# Mutating a minibinder against a bacterial DUF3459 domain-containing protein

The target is a bacterial DUF3459 domain-containing protein, possibly just one domain of it.

Target sequence: MYRLHQELIGLRRRHRWLHRARTEAVHVANEQLVYRSAGDGGRLLVALNLADAPARVPAPGAGELLAGAATVGGGSAQLPPHGWAVLAG

Starting binder: GGSFALEFFKLNGKPIIFLFGDPEDDDDNYVYLYEVKFKGNTVDIYEVKIPYDYFDELMNSLSEEDFDAKILELFSKYAKKPSLTLSNQ

This is the structural model for those sequences.
Amino acid sequence: MYRLHQELIGLRRRHRWLHRARTEAVHVANEQLVYRSAGDGGRLLVALNLADAPARVPAPGAGELLAGAATVGGGSAQLPPHGWAVLAG
Amino acid sequence: GGSFALEFFKLNGKPIIFLFGDPEDDDDNYVYLYEVKFKGNTVDIYEVKIPYDYFDELMNSLSEEDFDAKILELFSKYAKKPSLTLSNQ
């Protein structure tokens, strides 16, 4: 069977601590959501751009791109239309 | 290895996110659907979990309009309260 979102499945398995992680909103705007999940195993930023156009969203302390697609720098992440990213930090 | 992007699309103007697989199981064939609703600086996230084979059957047997209506019906029946609410803090 062909799996379409293997990256997210693999990521969540590698970070099983996410089930007990605390989630904090970083940015909530119409069509944009950035949140941080933090627990004993580390922390992640998840960024969503629900708009039909590219967007730059806050991503403070973001490091390595772990899944999805984003250009990260200067405390922000550039996301494609309908884009998402999981970032270390 | 192959990676696949998260699928975003709008159903009757509502953004719906598809995630495949159970985070804790390699062989699980579930689809997680998320409806994201913004209220100013607050977002409510609703979750529906269905088997992948059921989701695939809906995609292949229904018109686009009937598929959209069915997905929204699933949220109405099985996601009466948000699974997560986030606010800017």

All structures and binding effects described here come from computational prediction, not measurement.

## Trial 1: L19H

L19H leaves predicted affinity about level, so the starting design remains the template. Leu19, in the binder's second strand, has no consistent partner, whereas histidine hydrogen-bonds to and rests against target Arg12. The binder also shifts, and its Phe8 loses target His82, which may offset the gain.

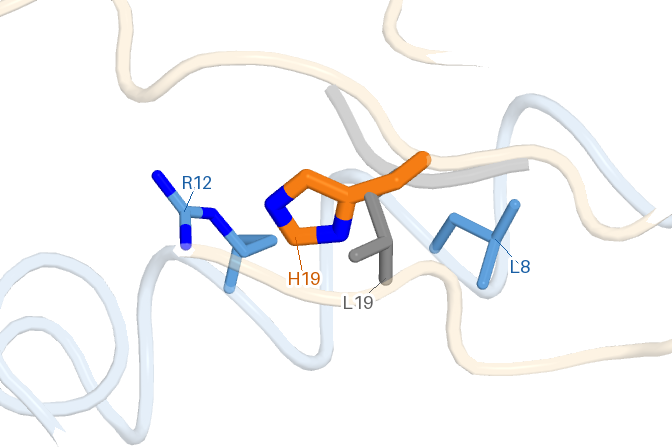
L19H near target Leu8 and Arg12, with the old side chain gray, the new one orange and target residues blue. Only one of the repeated predictions is pictured each time, with dashes for its possible hydrogen bonds; the description keeps to bonds found in a majority of the models.

## Trial 2: F4Y

With F4Y, the modelled interaction is essentially unchanged, and the template stays. The binder's loop residue Phe4 only grazes target Trp84. Tyrosine lies against target Ile9 and Gly10 as the binder moves, without evident benefit.

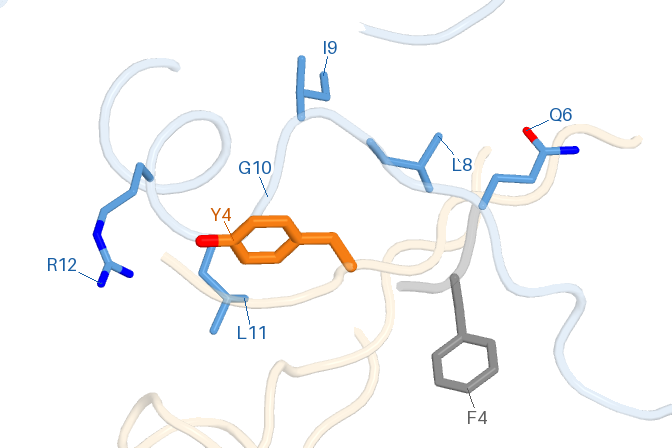
F4Y, with target residues including Ile9, Gly10 and Arg12.

## Trial 3: F8L

F8L is predicted to boost binding and becomes the template. In the binder's first strand, Phe8 contacts target Leu50 and His82. Leucine keeps both and adds target Leu48 and Trp84, while a shift brings binder Ile17 onto target Leu50. A smaller, branched side chain probably settles into this largely hydrophobic patch better than a flat ring.

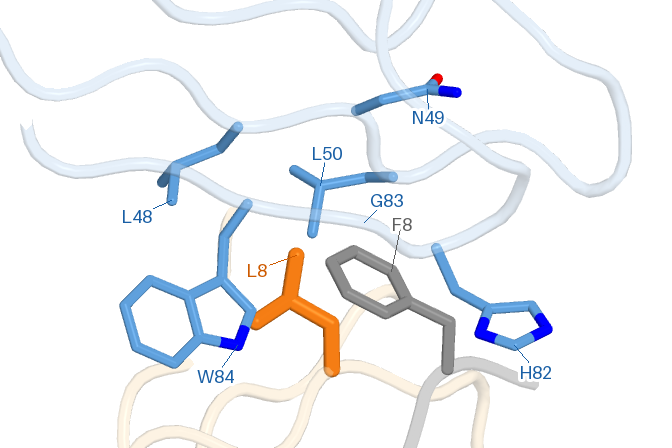
F8L among target Leu48, Leu50, His82 and Trp84.

## Trial 4: A5S+K10N+G40L

Predicted affinity falls sharply with A5S+K10N+G40L, and the mutations are dropped. In the template, binder Ala5 touches target Leu8, binder Lys10 forms a salt bridge with target Glu31, and binder Gly40 skims target Val28 and Ala29. The variant cannot be docked reliably. Losing the charge pair or crowding the glycine loop could be responsible, but the effects are inseparable.

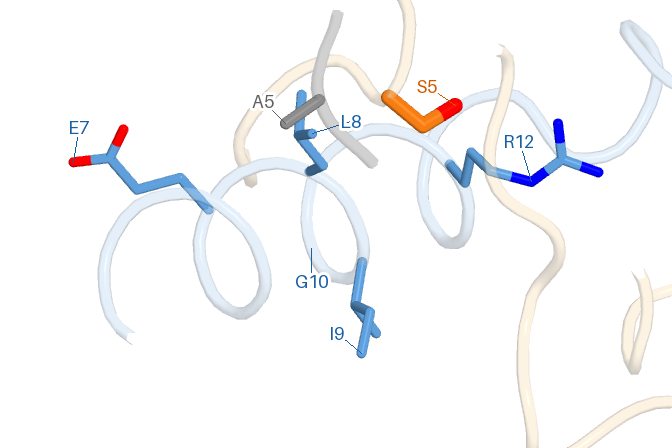
A5S, with target residues including Leu8, Ile9 and Arg12.

## Trial 5: Y52V

The modelled interaction gets weaker with Y52V, so the template keeps tyrosine. Neither side chain at this position in the binder's first helix holds a lasting target contact. Yet the binder moves, its Leu8, Ile17 and Tyr34 losing target His82, Leu50 and Trp17, respectively. The ring may support the binding face indirectly.

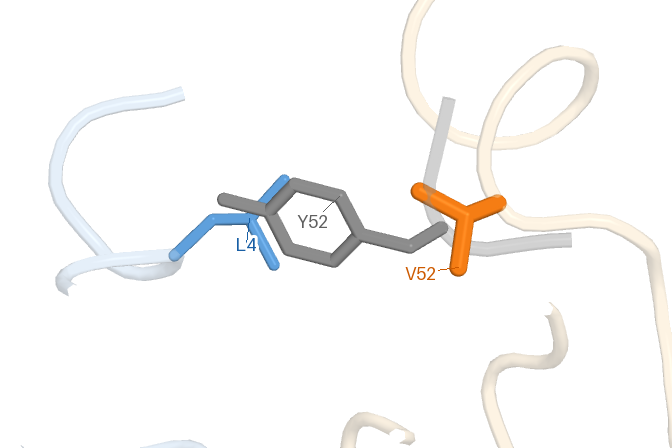
Y52V near target Leu4.

## Trial 6: L8T+F38L+G40W

L8T+F38L+G40W is predicted to diminish binding greatly and is discarded. It shrinks binder Leu8 and also Phe38, a third-strand residue covering target Val28, Glu31, Gln32 and Leu50, while putting a bulky ring in the Gly40 loop. No trustworthy complex emerges, and any of these changes could explain that.

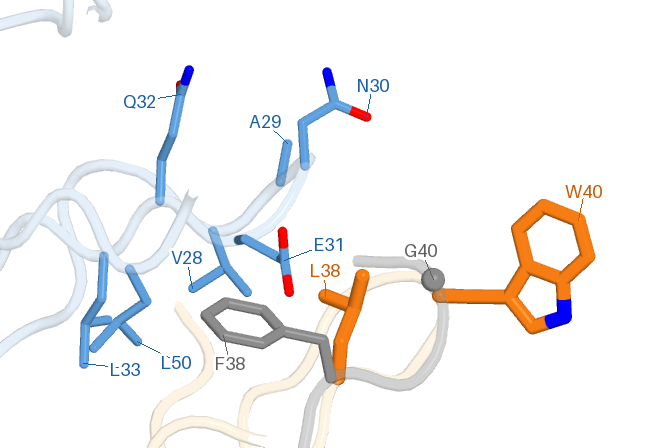
F38L+G40W laid onto the earlier pose, near target Val28, Glu31, Gln32 and Leu50.

## Trial 7: E64M

E64M makes little difference to predicted affinity and is not kept. Neither glutamate nor methionine engages the target from this spot in the binder's second helix. The binder repositions, and its Leu84 leaves target Arg20 at no apparent cost.

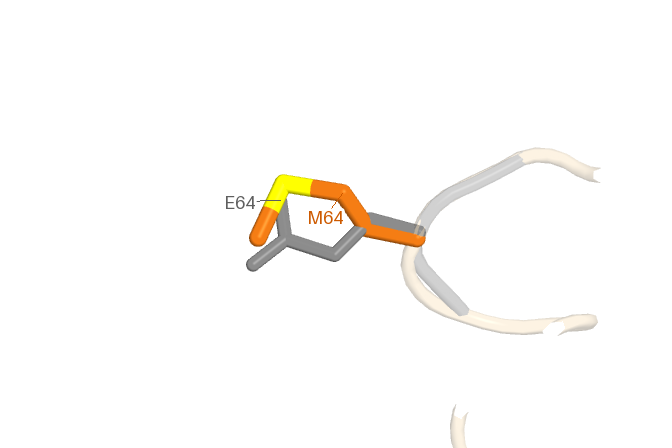
E64M, with no target residue close enough to draw.

## Trial 8: A5D

Predicted affinity falls with A5D, leaving the template in place. Alanine in this binder loop touches target Leu8, but aspartate finds no partner. In the altered arrangement, binder Ile17, Ile45 and Leu84 lose target Leu50, Leu18 and Arg20, respectively. A carboxylate probably suits this nonpolar contact poorly.

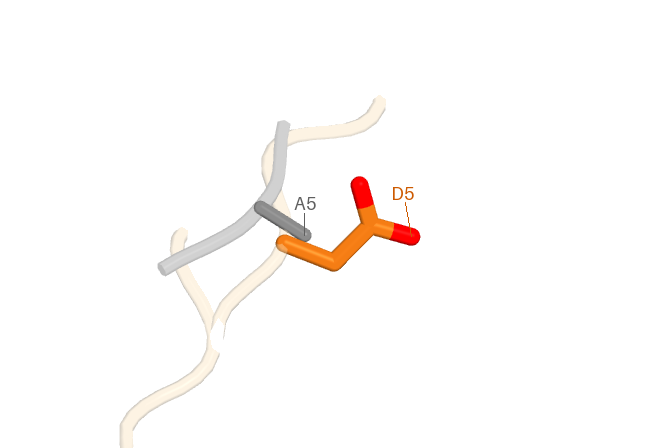
A5D, with no target residue within drawing range.

## Trial 9: S3N+I17L

S3N+I17L weakens the modelled interaction and is set aside. The binder's loop residue 3 gives up its light touch on target Leu8 and Arg12, and its strand residue 17 switches from target Leu50 to Leu48. As the binder shifts, its Lys10 loses the salt bridge to target Glu31, and its Tyr34 leaves target Trp17 and Leu18. Either mutation could drive this.

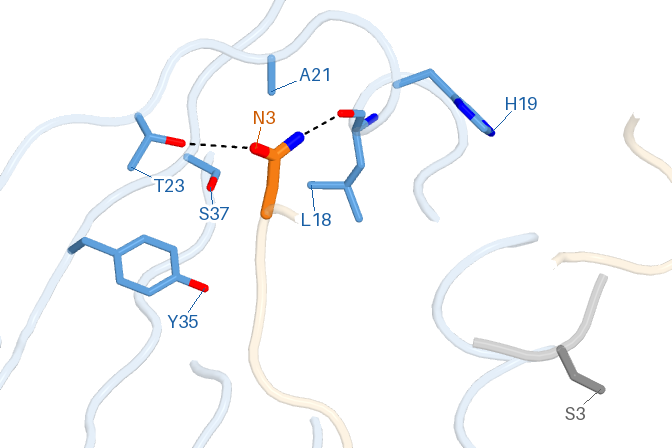
S3N, with target residues including Leu18, His19 and Tyr35.

## Trial 10: F38H+L84M

With F38H+L84M, predicted affinity falls steeply, and the template stands. Binder Phe38 becomes more polar, and fifth-strand Leu84, which lies against target Leu18 and Arg20, becomes more flexible. The complex cannot be modelled with confidence. As in trial 6, replacing Phe38 accompanies a large loss, which suggests that the ring matters without isolating it.

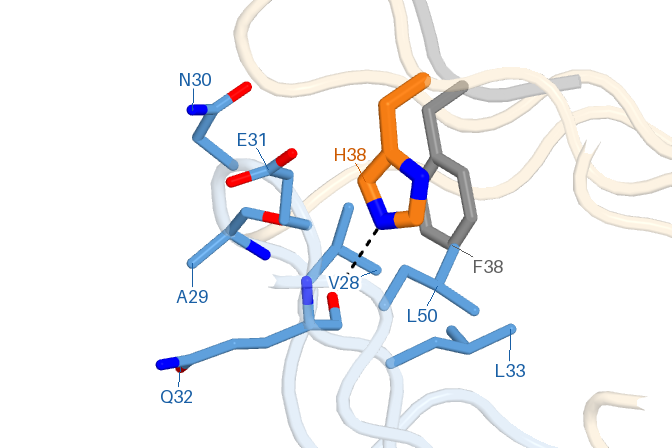
F38H beside target Val28, Glu31, Gln32 and Leu50.

## Trial 11: N88A

The modelled interaction gets stronger with N88A, which joins the template. Near the binder's C-terminus, Asn88 touches target Val28 and hydrogen-bonds to its backbone. Alanine gives up that bond but nestles against target Ala25, His27 and Val28, and the accompanying shift puts binder Phe38 on target Leu33. A close fit to this strand seems worth more than the bond.

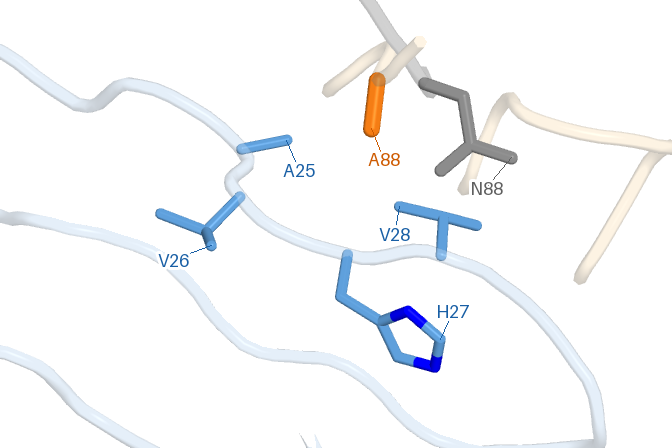
N88A beside target Ala25, Val26, His27 and Val28.

## Trial 12: G2S+F4Y+D26E

Predicted affinity rises with G2S+F4Y+D26E, and all three loop mutations are carried forward. Binder positions 2 and 26 have no regular partner before or after. Binder Phe4, by now against target Leu8 and Arg12, becomes a tyrosine that merely brushes Arg12, and binder Phe38 slips off target Leu33. These contacts do not explain the gain, and F4Y alone was neutral on an earlier template.

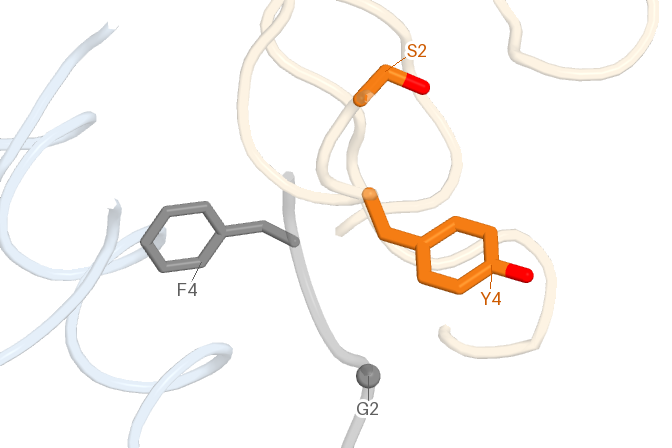
F4Y+G2S, with no target residue near enough to show.

## Trial 13: P15N+V36L

P15N+V36L is predicted to boost binding, giving a new template. In the binder's second strand, Asn15 retains proline's contact with target Leu50 and adds a hydrogen bond to target Glu31. In the third strand, Val36 rests on target Leu50, whereas leucine only grazes Leu50 and Leu33. Binder Lys10 also gains a hydrogen bond to the target's Leu50 backbone. The polar bonds plausibly account for the gain, though neither mutation is tested alone.

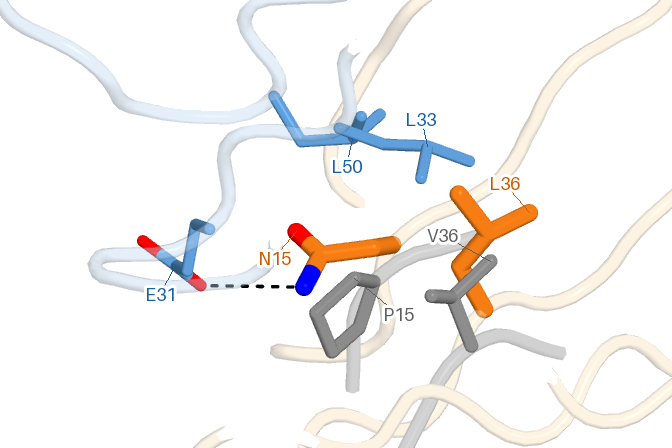
P15N+V36L around target Glu31, Leu33 and Leu50.

## Trial 14: I17N

The modelled interaction gets much weaker with I17N, so the template retains isoleucine. Binder Ile17 sits against target Leu50, which asparagine hardly reaches. The binder shifts and makes new contacts with target His5, Ile9 and Tyr35, but its Asn15 loses target Glu31 and its Leu19 leaves target Arg12. An amide is probably a poor partner for this hydrophobic surface.

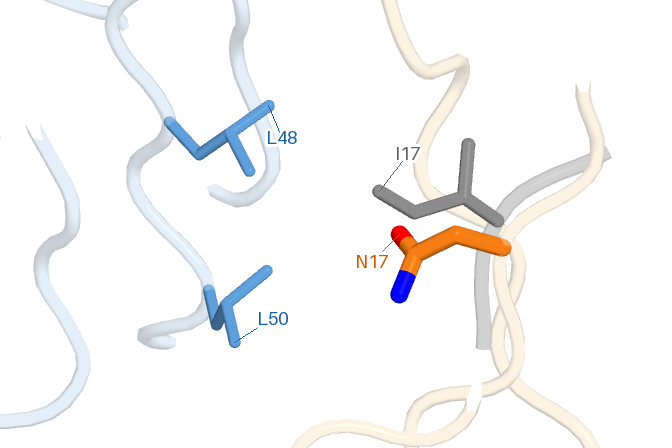
I17N next to target Leu48 and Leu50.

## Trial 15: L19H+A88S

Predicted affinity holds steady with L19H+A88S, and neither mutation is adopted. Binder residue 19 trades target Arg12 for a faint contact with Trp17, and binder Asp28 loses its salt bridge to Arg12. Binder Ser88 loses target Ala25, keeps His27 and Val28, and restores the hydrogen bond to the Val28 backbone. Gains and losses may cancel.

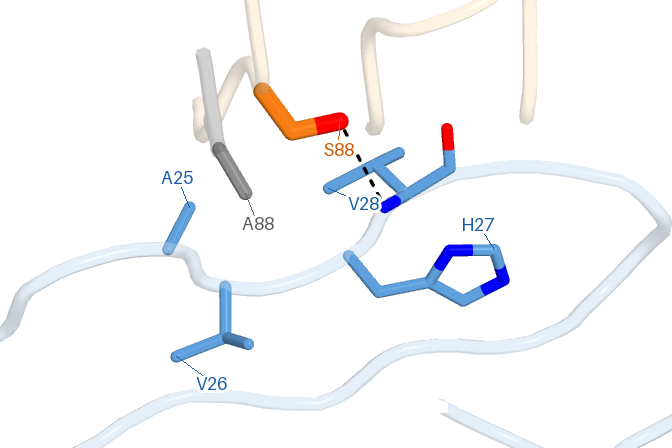
A88S alongside target Ala25, Val26, His27 and Val28.

## Trial 16: Y4N+K10G+L19Q

Y4N+K10G+L19Q is predicted to diminish binding severely and is left behind. Binder Asn4 contacts target Trp84 more fully than tyrosine does, while Gln19 leaves target Arg12 and just skims His15 and Trp17. Glycine removes binder Lys10's salt bridges to target Glu31 and Asp52 and its bond to the Leu50 backbone. Binder Asn15 also loses Glu31. The lysine is the likeliest cause, consistent with trial 4, but is never mutated alone.

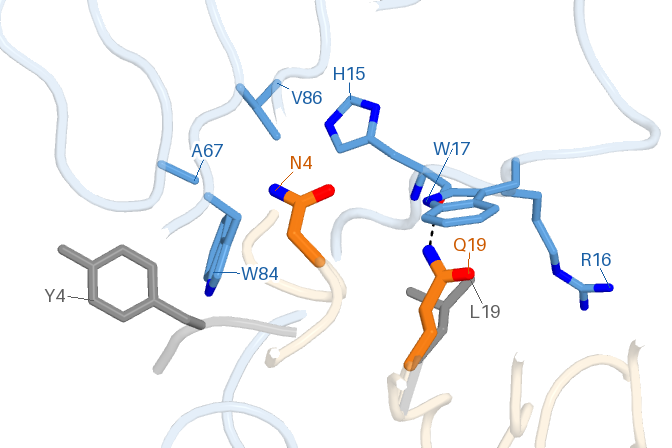
Y4N+L19Q, with target residues including His15, Trp17 and Trp84.

## Trial 17: A5L

A5L leaves the modelled interaction much the same, and the template is unchanged. Binder Ala5 now only brushes target Leu8 and Trp84. Leucine leans on Trp84, but the binder shifts and its Leu19 loses target Arg12. The position seems to tolerate nonpolar bulk without profiting from it.

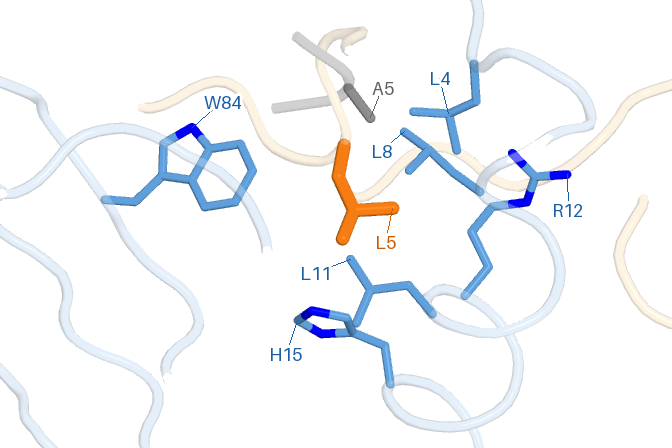
A5L, with target residues including Leu8, Arg12 and Trp84.

## The resulting design

The best design is the template from trial 13, carrying G2S+F4Y+F8L+P15N+D26E+V36L+N88A. Its interface is confidently modelled, and its predicted affinity is far above that of the starting binder.

Final binder: GSSYALELFKLNGKNIIFLFGDPEDEDDNYVYLYELKFKGNTVDIYEVKIPYDYFDELMNSLSEEDFDAKILELFSKYAKKPSLTLSAQ

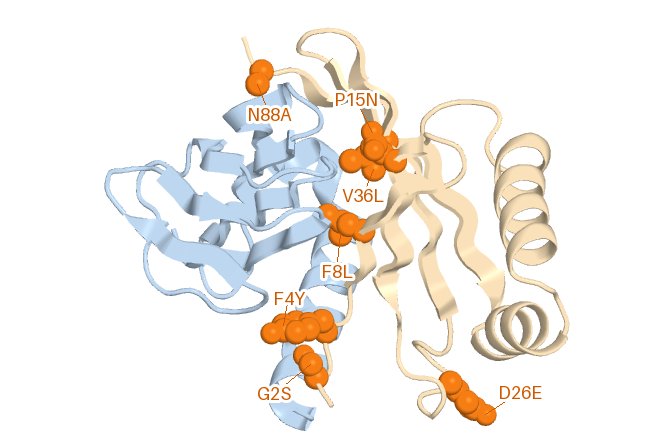
The whole final complex, with the target pale blue, the binder pale orange and side chains that differ from the start as orange spheres.

## What this target wants from a binder

The predictions favor nonpolar side chains over target Leu48, Leu50, His82 and Trp84, supplied by binder Leu6, Leu8 and Ile17. Leucine outperforms phenylalanine at position 8. Along target Thr23 to Leu33, the favored design uses the Phe38 ring, aliphatic Val43 and Leu86, and a small residue at position 88.

Polar contacts border these patches. Binder Lys10 pairs with target Glu31 and Asp52, and binder Asn15 hydrogen-bonds to Glu31. Binder Asp25 and Asp28 pair with target Arg13 and Arg12, respectively, though the latter bridge appears dispensable. Binder Leu19 and Tyr32 also rest on target Arg12, and binder Ser83 and Leu84 meet target Arg20.

The predictions argue against asparagine at binder position 17, aspartate at 5 and valine at 52. Replacing binder Lys10, Phe38 or Gly40 also looks risky, although that evidence comes only from combined mutations.